The target was peptide-methionine (R)-S-oxide reductase from Theria.

Target sequence: MSPRRTRPRPLSLCLCLCLAAAAARGAAQSGSCRDKKNCKVVFSQQELRKRLTPLQYHVTQEKGTESAFEGEYTHHKDPGIYKCVVCGTPLFKSETKFDSSSGWPSFYDVINSEAITFTDDFSHGMHRVETSCSQCGAHLGHIFDDGPRPTGKRYCTNSASLSFTPADSSCAEGASGVGSPAQGDKTEL

Starting minibinder sequence: DLMELLREEFGEFLGMVSRKDLLNLFLKFMRERGYPYVSEEKEAQEKMFREFREFFRENVAAQ

A model of the two together, with the target as the first chain:
Amino acid sequence: MSPRRTRPRPLSLCLCLCLAAAAARGAAQSGSCRDKKNCKVVFSQQELRKRLTPLQYHVTQEKGTESAFEGEYTHHKDPGIYKCVVCGTPLFKSETKFDSSSGWPSFYDVINSEAITFTDDFSHGMHRVETSCSQCGAHLGHIFDDGPRPTGKRYCTNSASLSFTPADSSCAEGASGVGSPAQGDKTEL
Amino acid sequence: DLMELLREEFGEFLGMVSRKDLLNLFLKFMRERGYPYVSEEKEAQEKMFREFREFFRENVAAQ
Repeated sequence: MSPRRTRPRPLSLCLCLCLAAAAARGAAQSGSCRDKKNCKVVFSQQELRKRLTPLQYHVTQEKGTESAFEGEYTHHKDPGIYKCVVCGTPLFKSETKFDSSSGWPSFYDVINSEAITFTDDFSHGMHRVETSCSQCGAHLGHIFDDGPRPTGKRYCTNSASLSFTPADSSCAEGASGVGSPAQGDKTEL
Repeated sequence: DLMELLREEFGEFLGMVSRKDLLNLFLKFMRERGYPYVSEEKEAQEKMFREFREFFRENVAAQ
């Protein structure tokens, strides 16, 4: 009586669940909208490979880091707006750029609080905080708490993640606009 | 000041770590390699700094 009540497949079901859980855990180190597949601006990887240079693709899509002192914007001082190279979202004003001596462009503030998302990064045995574009998920760099006044923040950003739009006919006003008080130039890293 | 020396000598590492983390890594390096202080003798200091660059790369992974 009742041989149909047996559930005789215990072994293969258990193994499948364990393997799926392990795979998911190995991939869980990103809070960017791209990894969550909920970005407000989405491009196919095929389009991005065609439009971006290999370095821009590697940095923004694969979380690469450009070599120190080799980036286009490391020593760049023109007035204007730095934007996400992938989607064009404004990220930093030139007035917040400062010399960090690090070999990467550094900013002490973001253009608005919603432009950048932050993700804990425990790679290399250290705790860092990754920065990424909030709209398309492009990797930007990392944020540190050792920046100058007024914010105390240092947005250490890859040039390969940025494009630049020069100030328009008001460029001279932007060039004279130092965002920091008298200590801004002296409080470089 | 040690932190100022590290910033001047190892500024490129500040793209990977904070000032505080750089200092802590350098102090860890000194303890592990048996350095009680940073020598003022130029050749000894340069040797120590080459060793620290290697240590940093091992502990923070170069690109």

Every structure and effect on binding reported here came from computation, not experiment.

Mutant R19P was predicted to be a severely compromised binder relative to the starting design, the initial baseline. In binder helix 3, R19 had made a backbone hydrogen bond to target D146 and rested against target D146 and L189. The mutant could not be placed reliably on the target. Proline lacks an amide hydrogen and restricts the backbone, so it may have disrupted that bond.

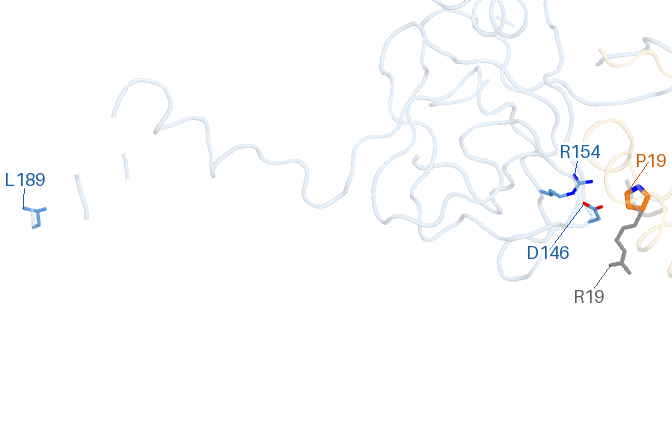
R19P near target D146, R154 and L189, with the old side chain gray, the new one orange and target residues blue. Each close-up shows one of several predicted models, with close polar atoms joined by dashes; the text goes by what most predictions agree on, which may be fewer bonds.

For R7K+E12K+V17A, the computed verdict was strongly destabilizing for binding. Binder R7 in helix 1 had lain against target L189, while E12 in helix 2 had grazed target F69, S101, S102 and W104. Loop residue V17 had contacted target M126 and made a backbone hydrogen bond to target R154. No dependable complex emerged, and the loss could not be assigned to one substitution.

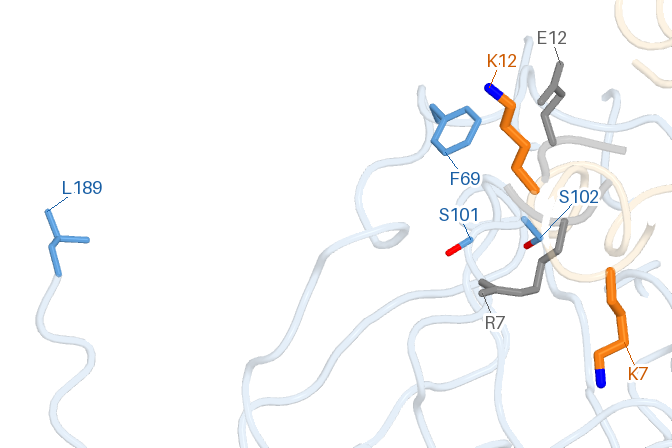
E12K and R7K with target F69, S101, S102 and L189.

In this binder, G11L sharply reduced predicted binding. G11 in helix 2 had only brushed target S101 and S102, and the mutant had no well-defined placement. A leucine side chain may have lacked room so close to this target loop.

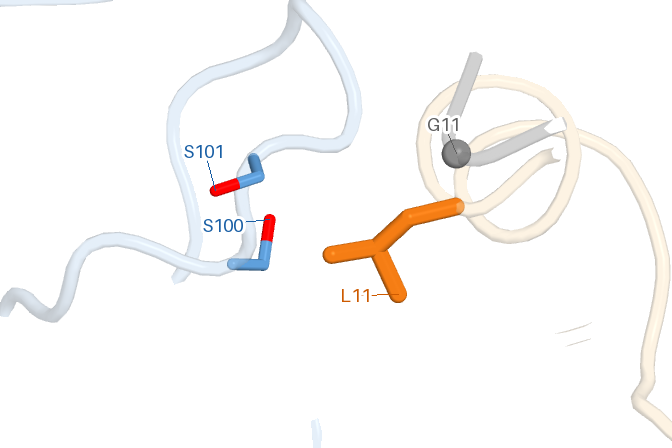
G11L beside target S100 and S101.

When A61Y was introduced into the baseline, modelled binding held about steady, and the substitution was not kept. Both alanine and tyrosine at this helix 4 position made only marginal contact with target H124, so the ring apparently added little. Elsewhere, binder D21 lost its contact with target M126.

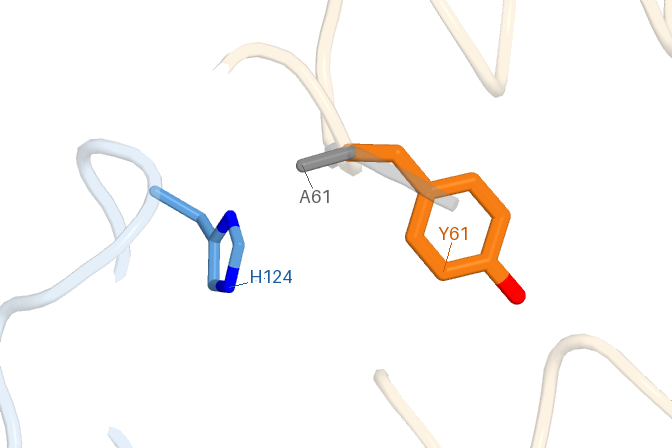
A61Y beside target H124.

R7I+G11I+Q63Y was rated a probably worse binder. R7 had contacted target L189, G11 had sat near target S101 and S102, and the terminal Q63 had lacked a consistent partner. The mutant's position on the target was uncertain. Crowding at position 11 would agree with G11L, although this mutant did not isolate it.

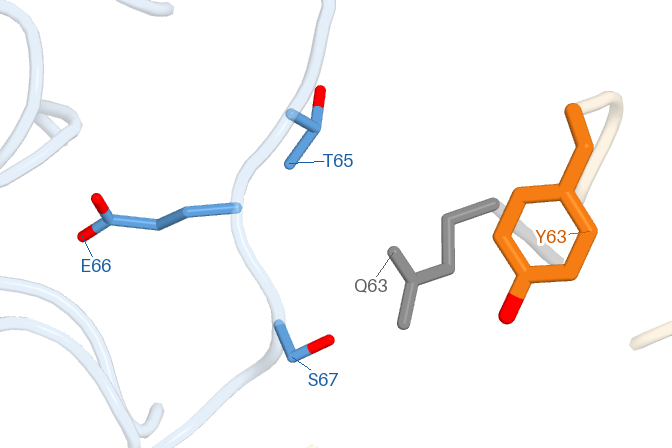
Q63Y near target T65, E66 and S67, with the mutant overlaid on the baseline pose.

L14I+D21E gave a much worse predicted binder. L14 in helix 2 had made a backbone hydrogen bond to target R154 and leaned on target L189, while D21 in helix 3 had met target M126. Both substitutions preserved chemical character, changing only branching or length. Shape may therefore have mattered, but there was no reliable complex to show how.

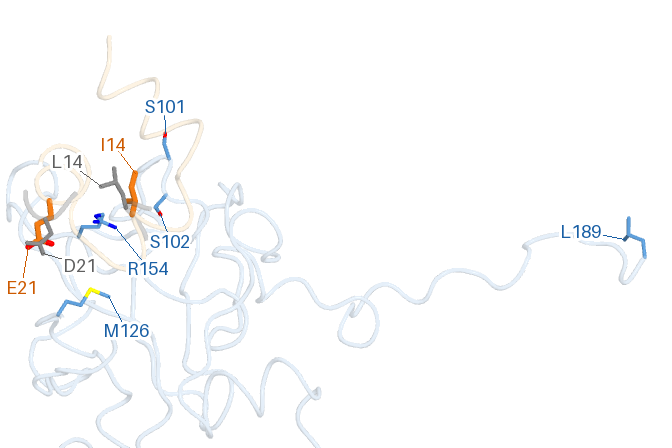
L14I and D21E with target S101, S102, M126, R154 and L189.

Mutant M16Y+R19Q+A61L behaved as an improved binder in the predictions and became the baseline. In helix 2, Y16 kept methionine's light contacts with target R128 and F144 and added others with target T65 and W104. Q19 gave up target L189 but retained the packing and backbone hydrogen bond with target D146, and it added a hydrogen bond to that residue's backbone. L61, like alanine, only skimmed target H124. The glutamine amide plausibly suited the backbone at D146, but no single substitution could be credited.

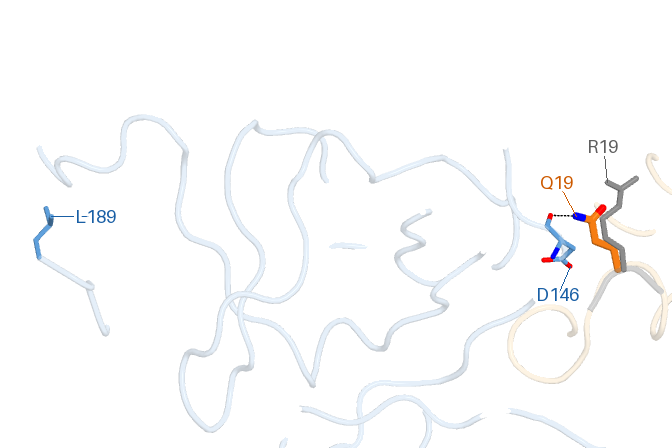
R19Q with target D146 and L189.

The verdict on G15L+Q63E was a large predicted loss of binding. In helix 2, L15 preserved glycine's backbone hydrogen bond to target R128 and gained packing against target T65 and W104. Binder Q63 rested on target H124 in this baseline, whereas E63 had no lasting contact. Either a poorly fitting branched leucine or the detached, newly charged terminal side chain could have outweighed the added packing.

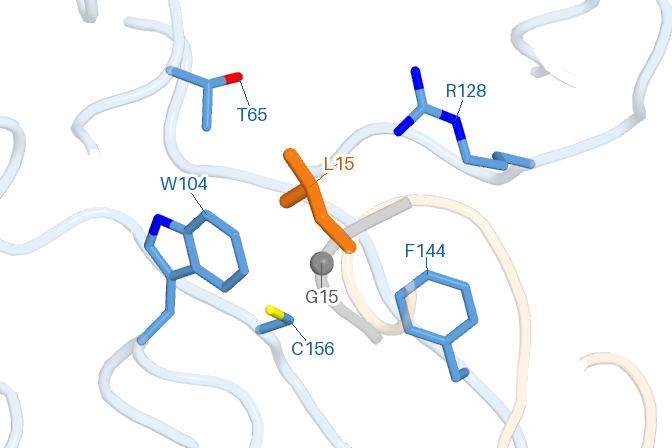
G15L among target T65, W104, R128, F144 and C156.

In this binder, A44E+F55W boosted predicted binding, and both substitutions were carried forward. Neither helix 4 position touched the target consistently before or after, although binder R7 gained contact with target S101. An indirect effect through the binder's fold was possible, but the contacts did not explain the gain.

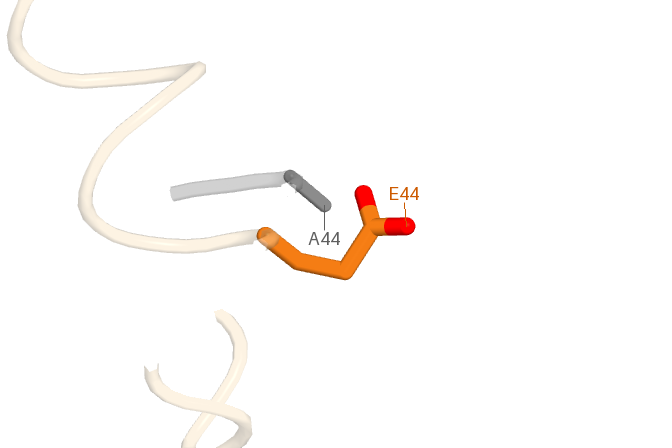
A44E, with no target residue close enough to be drawn.

When Q19P was introduced into the new baseline, modelled binding declined steeply. P19 still lay against target D146 but lost the backbone hydrogen bond to it. Binder V17 also lost its bond to target R154, and R7 left target S101. R7 gained a salt bridge with target D146, and Y16 gained packing with target T65 and a backbone hydrogen bond to target R128, but these did not compensate. Together with R19P, this suggested that position 19 needed a backbone free to donate a hydrogen bond.

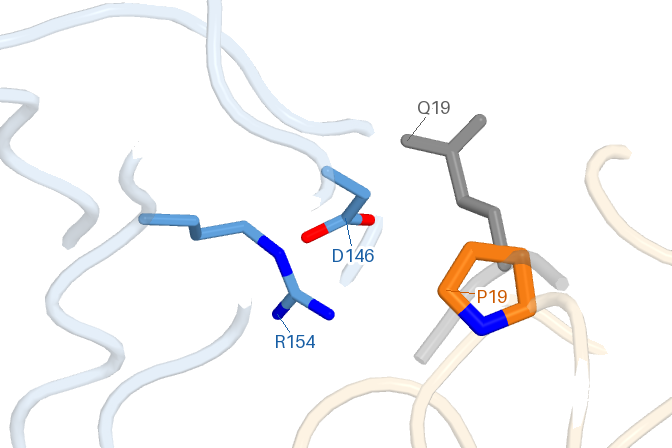
Q19P with target D146 and R154.

V17Y+V60I was marked as probably a far worse binder. Y17 retained valine's contact with target M126 and its backbone hydrogen bond to target R154, and binder E12 gained packing against target W104. In helix 4, however, V60 had contacted target M126 and made a backbone hydrogen bond to target H124, and I60 did neither. That loss offered one explanation, although the bulk of Y17 could also have contributed.

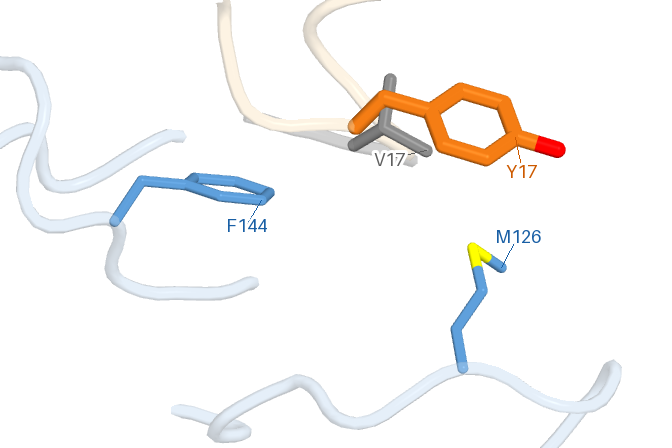
V17Y with target M126 and F144.

G15M gave a better predicted binder and joined the baseline. M15 kept the backbone hydrogen bond to target R128 and settled against target T65, W104, G141, H142, C156 and T157. The gain came despite lost contacts between binder R7 and target S101, V17 and target M126, and V60 and target H124. Flexible, unbranched methionine apparently reached further into this pocket than leucine had, a plausible fit for an enzyme that acts on oxidized methionine.

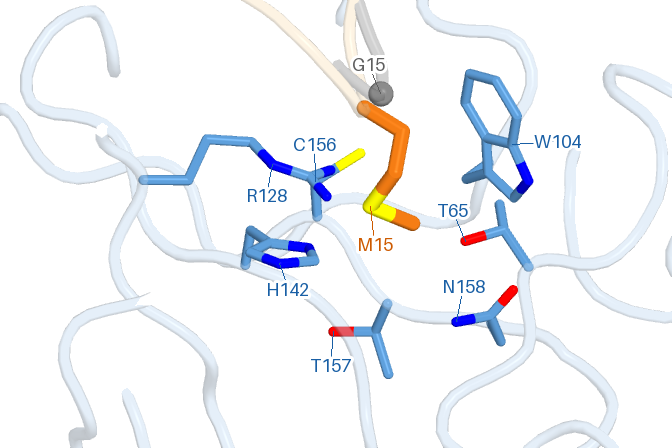
G15M among target T65, W104, R128, H142, C156, T157 and N158.

Mutant R7Y+L14E+M15Y was modelled as a badly compromised binder. R7 had only lightly touched target S100 and S101, but L14 had rested on target S102 while bonding to target R154, and M15 had filled the pocket. No trustworthy placement was found for the mutant. A rigid ring in the pocket or a charge at position 14 might have been responsible, but their effects were not separated from each other or from R7Y.

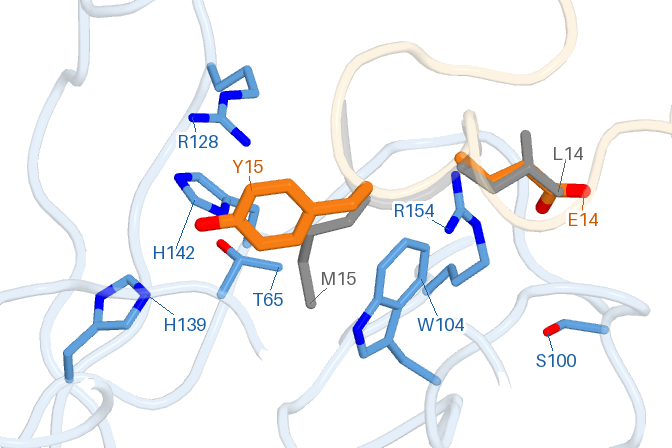
M15Y and L14E overlaid on the baseline pose, with target T65, S100, W104, R128, H139, H142 and R154.

For E8K, the computed verdict was roughly neutral for binding, and the baseline stayed unchanged. Either side chain at this helix 1 position merely grazed target S101, which probably explained why charge reversal was tolerated. Binder R7 gained packing against target S101 and a hydrogen bond to the backbone of target S100, without evident benefit.

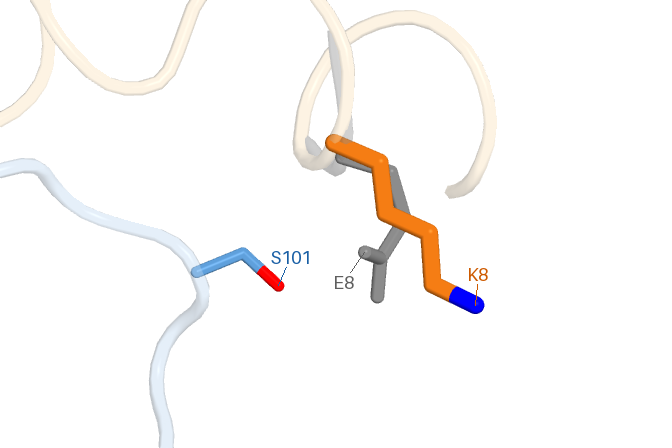
E8K beside target S101.

In this binder, E8L+L61P+Q63R greatly reduced expected binding. L8 remained peripheral, near target S101. P61 exchanged leucine's backbone hydrogen bond to target H124 for one to target R128 and packed against both. R63 left target H124, made a backbone hydrogen bond to target H142 and brought its positive charge close to target R128. Binder Y16 gained contact with target T65, but G11 lost its backbone pairing with target G103. M15 lost its bond to target R128, and its packing against target H142 gave way to a backbone hydrogen bond. Charge repulsion and a rearranged tail may thus have disturbed the seating of helix 2.

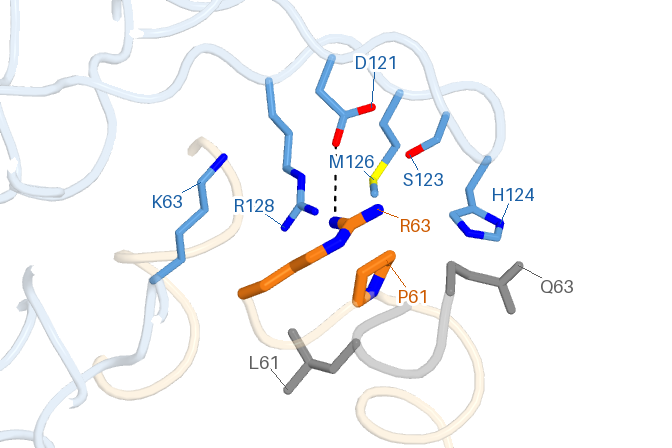
Q63R and L61P with target K63, D121, S123, H124, M126 and R128, with the old binder overlaid on the new pose.

The best design overall carried G15M+M16Y+R19Q+A44E+F55W+A61L. It was predicted to bind far better than the start, with a confidently modelled interface.

Final sequence: DLMELLREEFGEFLMYVSQKDLLNLFLKFMRERGYPYVSEEKEEQEKMFREFREWFRENVLAQ

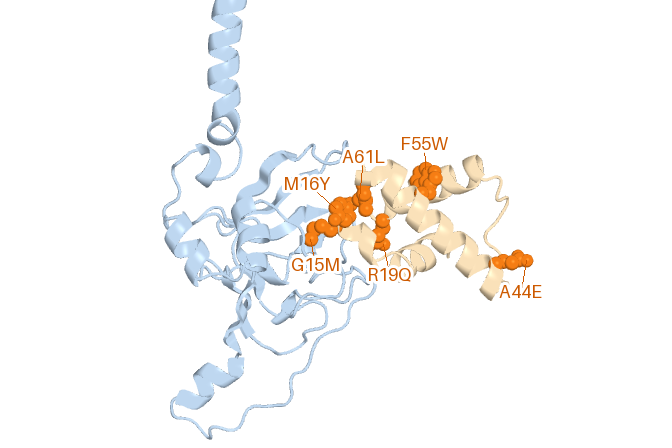
The whole final complex, with the target pale blue, the binder pale orange and side chains that differ from the start as orange spheres.

The predictions favored a binder with a flexible, hydrophobic methionine at position 15, in the target pocket lined by T65, W104, H142 and C156. Beside it, L14 packed against target S102 and aromatic Y16 against target H124 and M126. Backbone hydrogen bonds carried much of the rest, linking binder G11 to target G103, L14 and V17 to target R154, M15 to target R128, and Q19 to target D146. At the binder's tail, L61 and neutral Q63 held target H124. The preferred design kept glycine at 11 and valines at 17 and 60, with glutamine at 19. The clearest things to avoid were proline at 19 and bulk at 11. Combined substitutions argued more tentatively against leucine or tyrosine at 15, replacing L14 or V17, proline at 61, and either charge at 63.